# Side-chain substitutions in a minibinder against an SMI1/KNR4 family protein

Target, an SMI1/KNR4 family protein from Parasphingorhabdus sp., possibly a single domain: MSVLINHLSEMDYLPVDPESQPPENYSLVVEKALQCRLPEHYREFIDYFPRTGACYLESCICLDRKDEKYPDSEICWSSLFGHENSDLGGLIPININYPDYRIENMMIIGDDAFGNWLYMSVEPDKNSSIYFMDRRFSQPGEKSGLLLLAETFEDFILNSFTKAEEFFK

Starting minibinder, 81 residues: MKIILKRLKSKKYTVDAILDEDKGTITLKITSEDEKEEIEVNLEDIDELYLGANYVTVIFKDGRVIIVSSNGIVEKFLEKQ

This is the structural model for those sequences.
Amino acid sequence: MSVLINHLSEMDYLPVDPESQPPENYSLVVEKALQCRLPEHYREFIDYFPRTGACYLESCICLDRKDEKYPDSEICWSSLFGHENSDLGGLIPININYPDYRIENMMIIGDDAFGNWLYMSVEPDKNSSIYFMDRRFSQPGEKSGLLLLAETFEDFILNSFTKAEEFFK
Amino acid sequence: MKIILKRLKSKKYTVDAILDEDKGTITLKITSEDEKEEIEVNLEDIDELYLGANYVTVIFKDGRVIIVSSNGIVEKFLEKQ
């Protein structure tokens, strides 16, 4: 089991709808539908966890650089998109049905709990850098407003951690 | 009239976000094998509502935040970012 898959398993990453029925070789279905080539480690991820998933606890990643817009120097994310029939959680429908949010050589791969999206670069011969689109500071479709979270998808996952929060009051 | 805005399902829980137009409320109905729980929220108290892949998030005008996920209920006060 790869280090990436093991790390997500240790974070209790689970499908949000266990009844979803992803097609075989979902990475190939995604590449065909979105007309892109997926980075090797993202392909490994999406074939192992083909359904939209989330960690049980709040998932966060620390920023490398101080940014006054984020005093805690953390971005917390909710889910990573996969197979699902919903525009709210389906990897393919999100990338097709929201043309105002399309960015050349990028795909939307996840969200946070506040309606913001995660993007991954799929530019040929470039790193799979992961970015955060914060609706408070970015316009749809604008690359210049995105916040870099990690240089590669692998680093995004391996540098993510769960944060203990109070549950249930 | 009642409208289901969102349904989240997991191994343990089903969460429905239900709009009641006549009462002016949204109800977060959490159902598991053993129990049912409801949180009713008046629309006039809501600042923002997000219906995400794994979350229903209610941000109140007074700054409270309720986040309900398919894996459990999370309630905390957050500053809007």

The target site combines strands and loops. It offers nonpolar side chains at Leu14, Val16, Tyr56, Phe81, Leu88, Ala113 and Phe114, and acidic ones at Glu19, Glu84 and Asp111. The binder meets it mainly with strands 5 to 8 and nearby loops.

All structures and binding effects are computed, not measured, and may be mistaken. Each design is built from and compared with the reference, the best design up to that point.

## I67L

With I67L, predicted binding holds steady. On strand 7, Ile67 rests against target Phe114, whereas Leu67 meets Ala113. The binder repositions, bringing its Tyr50 against target Arg135 and its Asn71 into a hydrogen bond with the backbone of target Ala54. The rearrangement brings no net gain, and Ile67 stays.

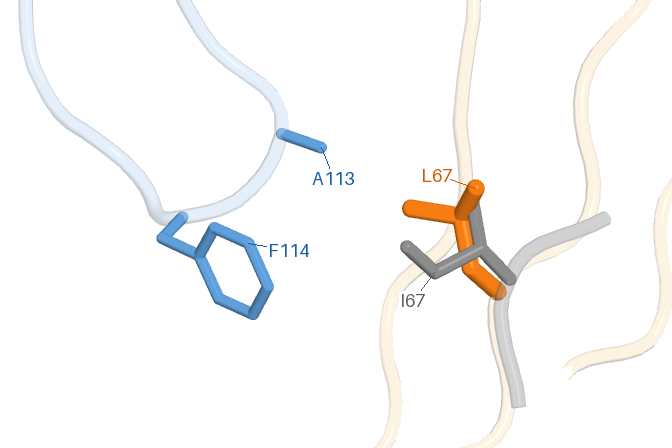
I67L near target Ala113 and Phe114, with the old side chain gray, the new one orange and target residues blue. These views use one predicted model apiece and draw its polar contacts as dashes; the discussion ignores those that don't recur across predictions.

## A53E/T57I/E75Q

Relative to the reference, A53E/T57I/E75Q is predicted to make a far poorer binder, and no reliable complex emerges. Glu53 puts a large acid where alanine sat close to target Phe81 and Asp111. Ile57 lacks the hydroxyl that bonded to the target's Ala113 backbone, while Glu75 only grazed target Lys169. Either of the first two could be responsible; none is kept.

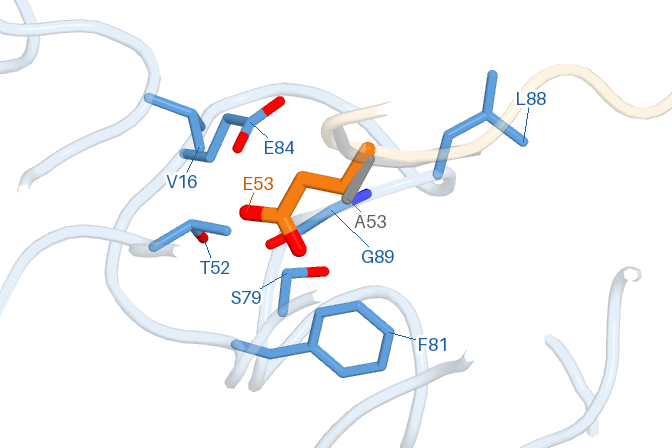
A53E, laid onto the earlier design's pose, near target Phe81, Glu84 and Leu88.

## A53G

Variant A53G has increased predicted affinity and becomes the reference. This loop position gives up its contact with target Phe81 but keeps its backbone hydrogen bond to Asp111, and binder Leu8 gains contact with target Val16. Removing the methyl group may let the loop settle closer to the target.

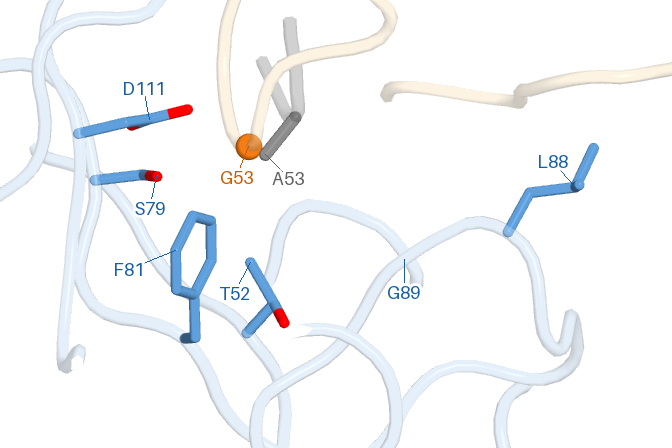
A53G near target Phe81, Leu88 and Asp111.

## K6R/N54A/N71F

With K6R/N54A/N71F, predicted binding improves, and all three are carried forward. On strand 1, Arg6 keeps lysine's salt bridge to target Glu84 and also lies against Leu88. Phe71 trades a hydrogen bond to the target's Tyr56 backbone for nonpolar contact with Leu14, Val16, Ala54 and Tyr56, a patch suited to an aromatic ring. Binder Ala54 touches the target more lightly than asparagine did.

Elsewhere, binder Leu51 and Ile67 gain target Leu88 and Ala113, respectively, while Leu8 loses its hold on Val16. This design alone cannot apportion the credit.

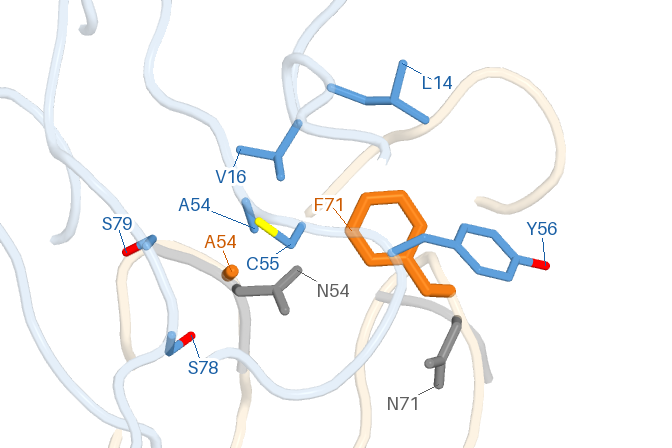
N71F and N54A near target Leu14, Val16, Ala54 and Tyr56.

## Y50L

Y50L is predicted to give an equivalent binder. On strand 5, Tyr50 hydrogen-bonds to target Asp111 and covers Ala113, Phe114 and Gly115. Leucine retains only the last two contacts, suggesting that nonpolar cover matters more here than the hydrogen bond. The reference keeps tyrosine.

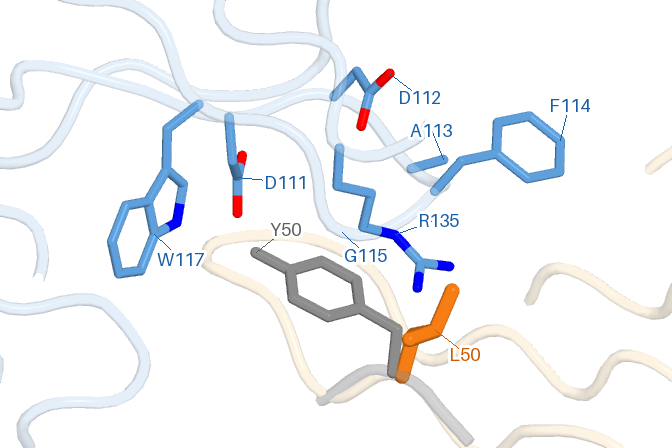
Y50L near target Asp111, Phe114 and Gly115.

## G53A

Variant G53A has decreased predicted affinity and is dropped. Alanine regains target Phe81 but loses the backbone hydrogen bond that Gly53 now makes with target Leu88. Binder Tyr50 and Leu51 also lose their packing against Asp111 and Leu88, respectively. Even a methyl group appears to hold the loop away.

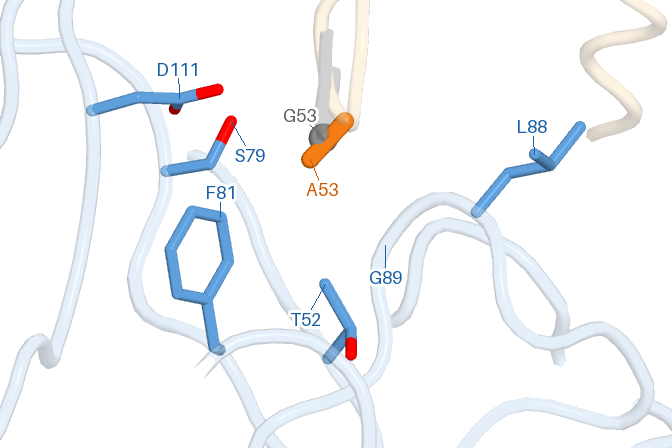
G53A near target Phe81, Leu88 and Asp111.

## R6K

With R6K, predicted binding weakens. Lysine preserves the salt bridge to target Glu84 but misses Leu88. Binder Leu51 also leaves Leu88, and Thr57 loses contact with target Phe114. Arginine stays, and this reversal shows it contributing more than charge, probably through its longer reach and flat guanidinium group.

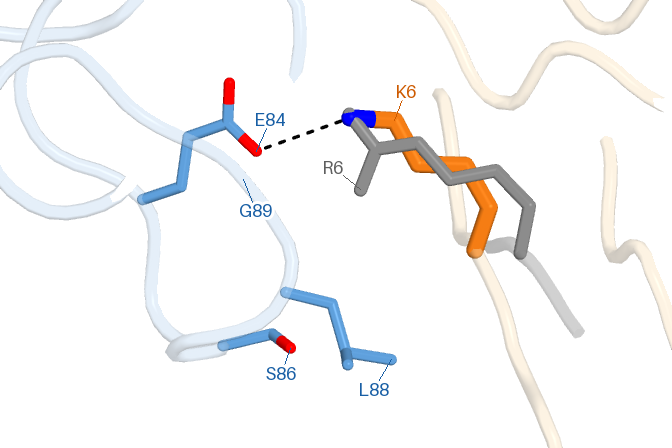
R6K near target Glu84 and Leu88.

## Y50K/A54F/L78R

Y50K/A54F/L78R is predicted to make a far poorer binder, with no dependable placement on the target. Lys50 puts a charge where tyrosine covered target Phe114 and Gly115. Phe54 adds bulk where alanine skimmed target Val16, Ala54, Ser78 and Ser79, while Leu78 had no consistent contact. Buried charge or crowding could explain the loss, and all three are discarded.

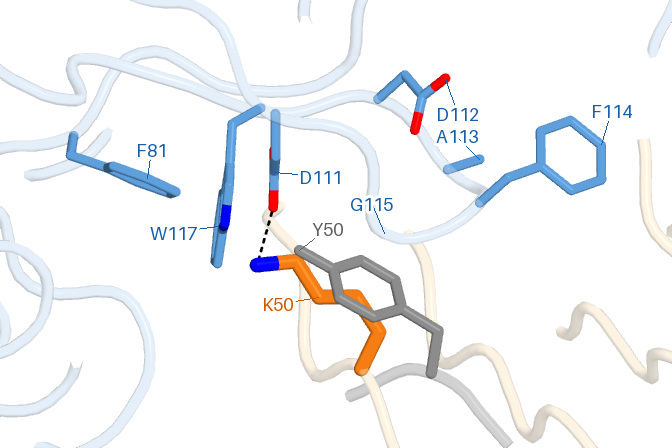
Y50K near target Asp111, Ala113, Phe114 and Gly115.

## R6N

Variant R6N has sharply decreased predicted affinity and is set aside. Short, neutral asparagine loses the salt bridge to target Glu84 and only brushes Leu88, while binder Tyr50 loses its packing against target Asp111. The order of arginine, lysine, then asparagine suggests that both charge and reach count.

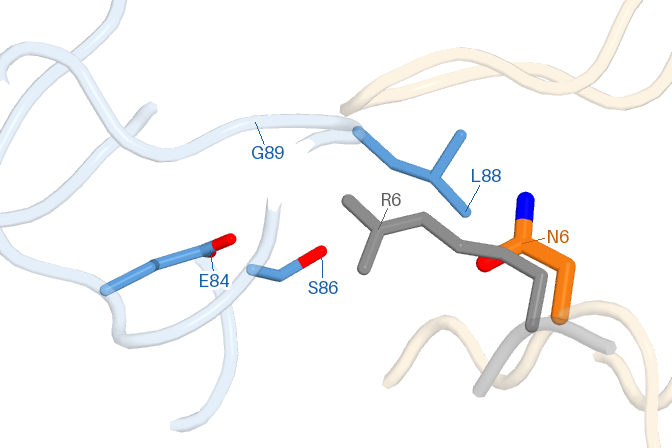
R6N near target Glu84 and Leu88.

## L8P

With L8P, predicted binding weakens greatly. Leu8 only grazes target Val16, and proline makes no lasting contact. The binder shifts, separating its Arg6 from target Leu88 and its Ile67 from Ala113. Proline lacks a backbone NH and probably distorts strand 1, so leucine stays.

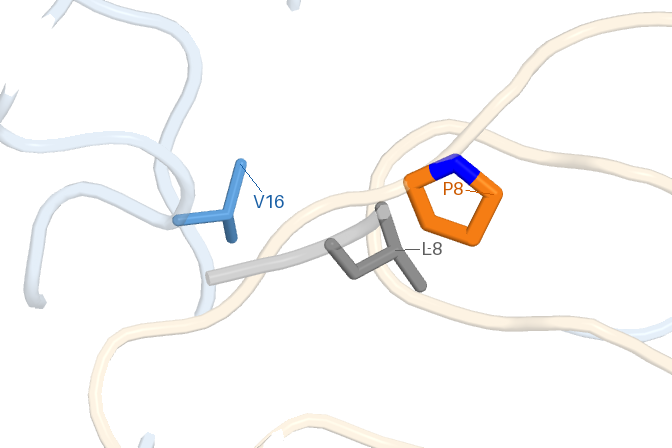
L8P near target Val16.

## G53S

G53S is predicted to make a far poorer binder and is rejected. Serine loses glycine's backbone hydrogen bonds to target Leu88 and Asp111, making only glancing contacts with residues such as Thr52, Ser79 and Phe81. Binder Tyr50 and Leu51 lose the same packing as with alanine. Even this small polar group apparently lacks room.

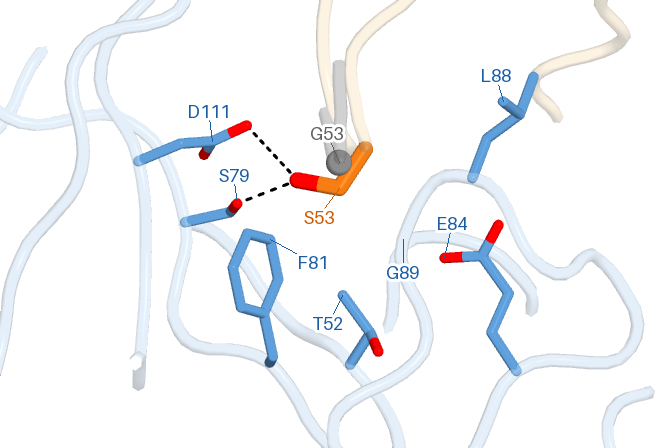
G53S near target Thr52, Ser79, Phe81, Leu88 and Asp111.

## Y50Q

Variant Y50Q has sharply decreased predicted affinity and yields no reliable complex. Glutamine could in principle hydrogen-bond to target Asp111, but offers less nonpolar surface to Phe114 and Gly115. Since leucine is tolerated, hydrophobic character is the likely requirement. Tyr50 remains.

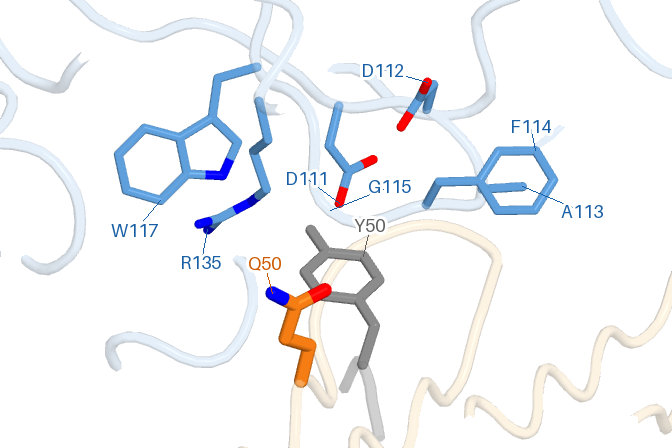
Y50Q near target Asp111, Phe114 and Gly115.

## Y55M

With Y55M, predicted binding improves, and this design becomes the reference. On strand 6, methionine contacts the same target residues as tyrosine, Ser78 and Ala113, while binder Ile67 loses Ala113. The contacts do not explain the gain, though a flexible nonpolar chain may fit better than a ring.

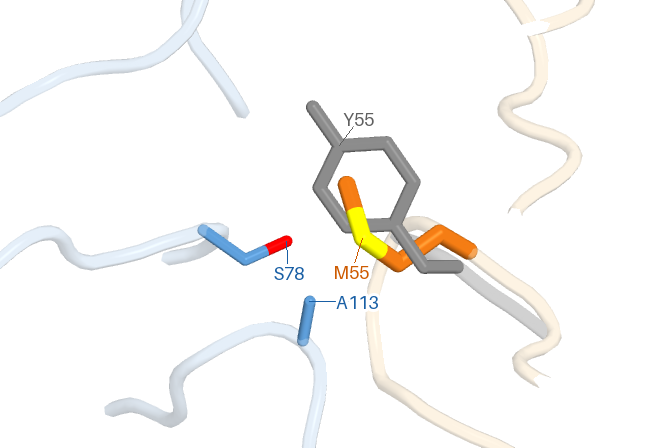
Y55M near target Ser78 and Ala113.

## M55H/V65A/I73V

M55H/V65A/I73V is predicted to make a poorer binder and is not kept. His55 retains methionine's contacts and adds a hydrogen bond to target Ser78. Position 65 still just reaches target Phe114, and position 73 remains without a regular partner. Binder Ile59 loses Phe114, although Ile67 gains it along with Ala113, and Lys9 gains Pro18. These mixed changes identify no single cause.

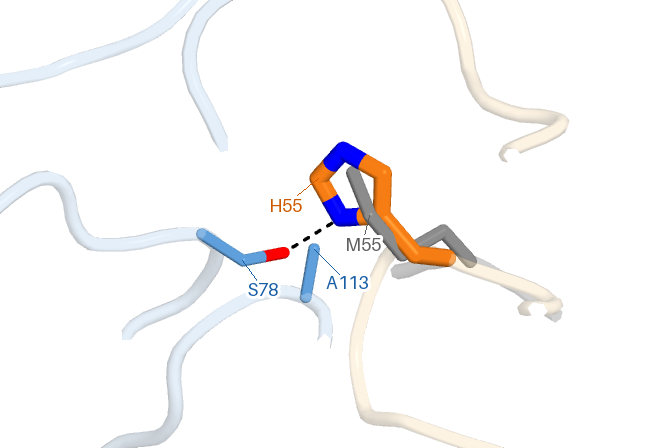
M55H near target Ser78 and Ala113.

## K9Y/F71Y/L78K

Variant K9Y/F71Y/L78K has sharply decreased predicted affinity. Tyr9 gains contact with target Pro18 and keeps the backbone bond to Val16, but loses the one to Asp17 and the salt bridge to Glu19. Tyr71 leaves target Leu14, Val16 and Ala54, bonding to the Cys55 backbone and lying against Tyr56 and Phe167.

Position 78 stays out of steady contact, and binder Ile59 loses target Phe114. The changes at 9 and 71 are both plausible causes, and the reference stands.

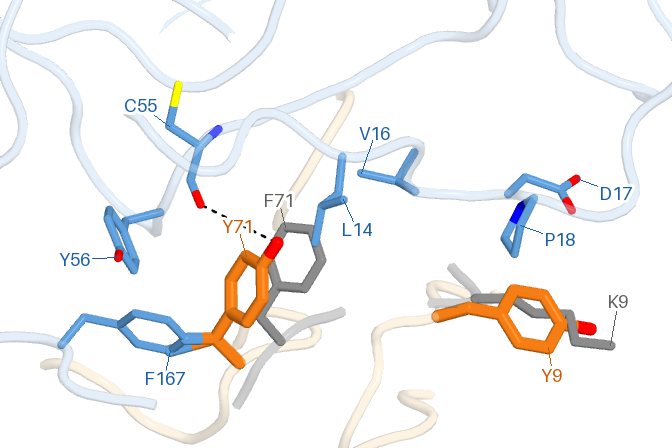
F71Y and K9Y near target Val16, Pro18, Cys55 and Tyr56.

## S70P

With S70P, predicted binding weakens, so serine stays. Both residues touch target Val16 only lightly, leaving the loss unexplained by contacts. Proline may restrict the loop that presents binder Phe71.

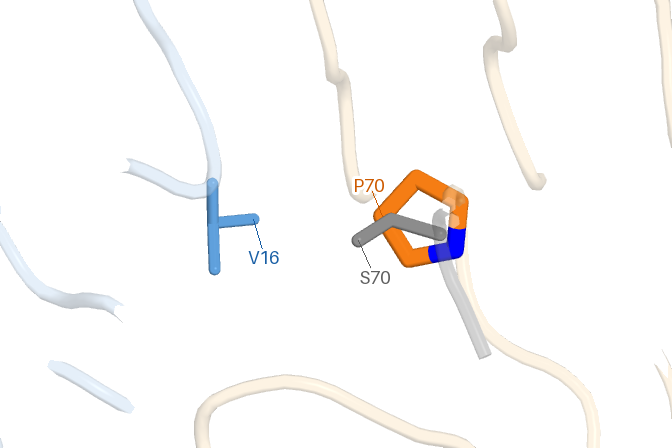
S70P near target Val16.

## G53M

G53M is predicted to make a far poorer binder and is discarded. Methionine reaches target Phe81 and Gly89 but forfeits both of glycine's backbone hydrogen bonds. Binder Arg6 loses its salt bridge to Glu84, Lys9 its backbone bond to Val16, and Leu51 its contact with Leu88. The bulk seems to pry the surfaces apart.

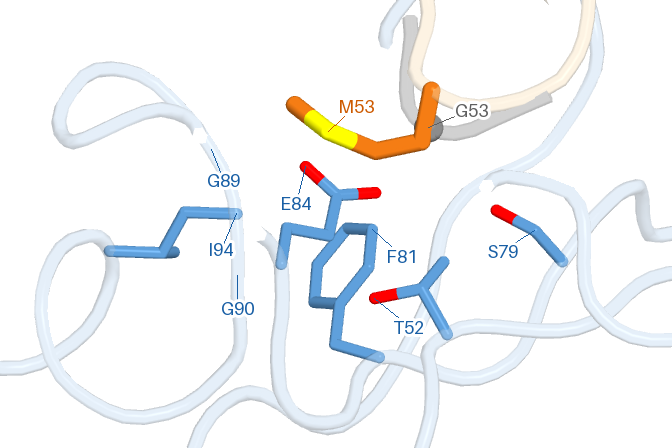
G53M near target Phe81, Glu84 and Gly89.

## M55H

Variant M55H has decreased predicted affinity, so methionine stays. Histidine hydrogen-bonds to target Ser78 and the Asp112 and Ala113 backbones, but no longer nestles against Ser78; binder Lys9 gains target Pro18. The new bonds may not repay the cost of burying a polar ring. This substitution alone could account for the loss seen with M55H/V65A/I73V.

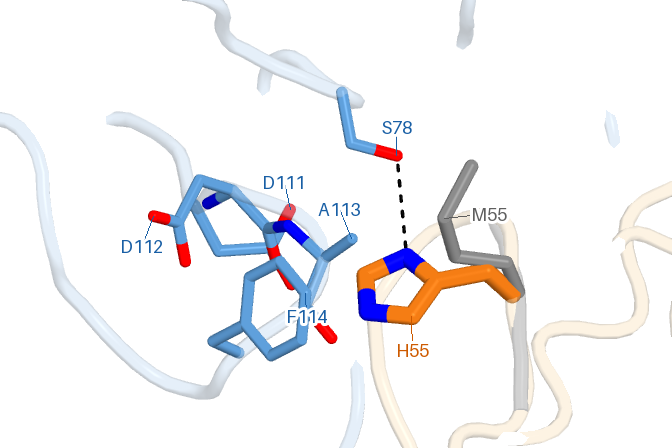
M55H near target Ser78, Asp112 and Ala113.

## Best design

The best design carries K6R/A53G/N54A/Y55M/N71F. It is predicted to bind far better than the starting design, and its interface is modelled with confidence.

Final sequence: MKIILRRLKSKKYTVDAILDEDKGTITLKITSEDEKEEIEVNLEDIDELYLGGAMVTVIFKDGRVIIVSSFGIVEKFLEKQ

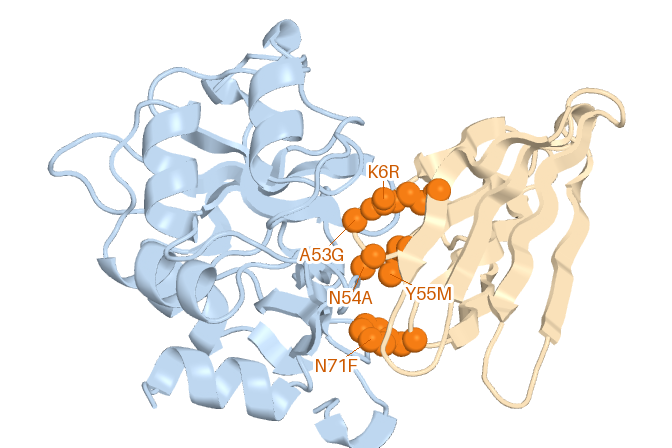
The final complex, with the target pale blue, the binder pale orange and side chains that differ from the start as orange spheres.

## What the target wants from a binder

The predictions favor glycine at binder position 53, whose backbone bonds to target Leu88 and Asp111, and arginine at 6, which engages both Glu84 and Leu88. Position 50 needs a hydrophobic side chain, tyrosine or leucine, over target Phe114 and Gly115. At 55, flexible methionine against Ser78 and Ala113 outranks tyrosine and histidine. Phe71 covers target Leu14, Val16, Ala54 and Tyr56, although its effect is never isolated.

The modelled interface also rests on binder Lys9, which bonds to the Val16 and Asp17 backbones and pairs with Glu19, and on Glu48, which pairs with Arg135. Binder Leu51 meets Leu88, Thr57 bonds to the Ala113 backbone, and both Thr57 and Ile59 lie against Phe114.

The predictions disfavor every side chain tried at 53, polar replacements at 50 and 55, shorter residues at 6, and proline at 8 or 70.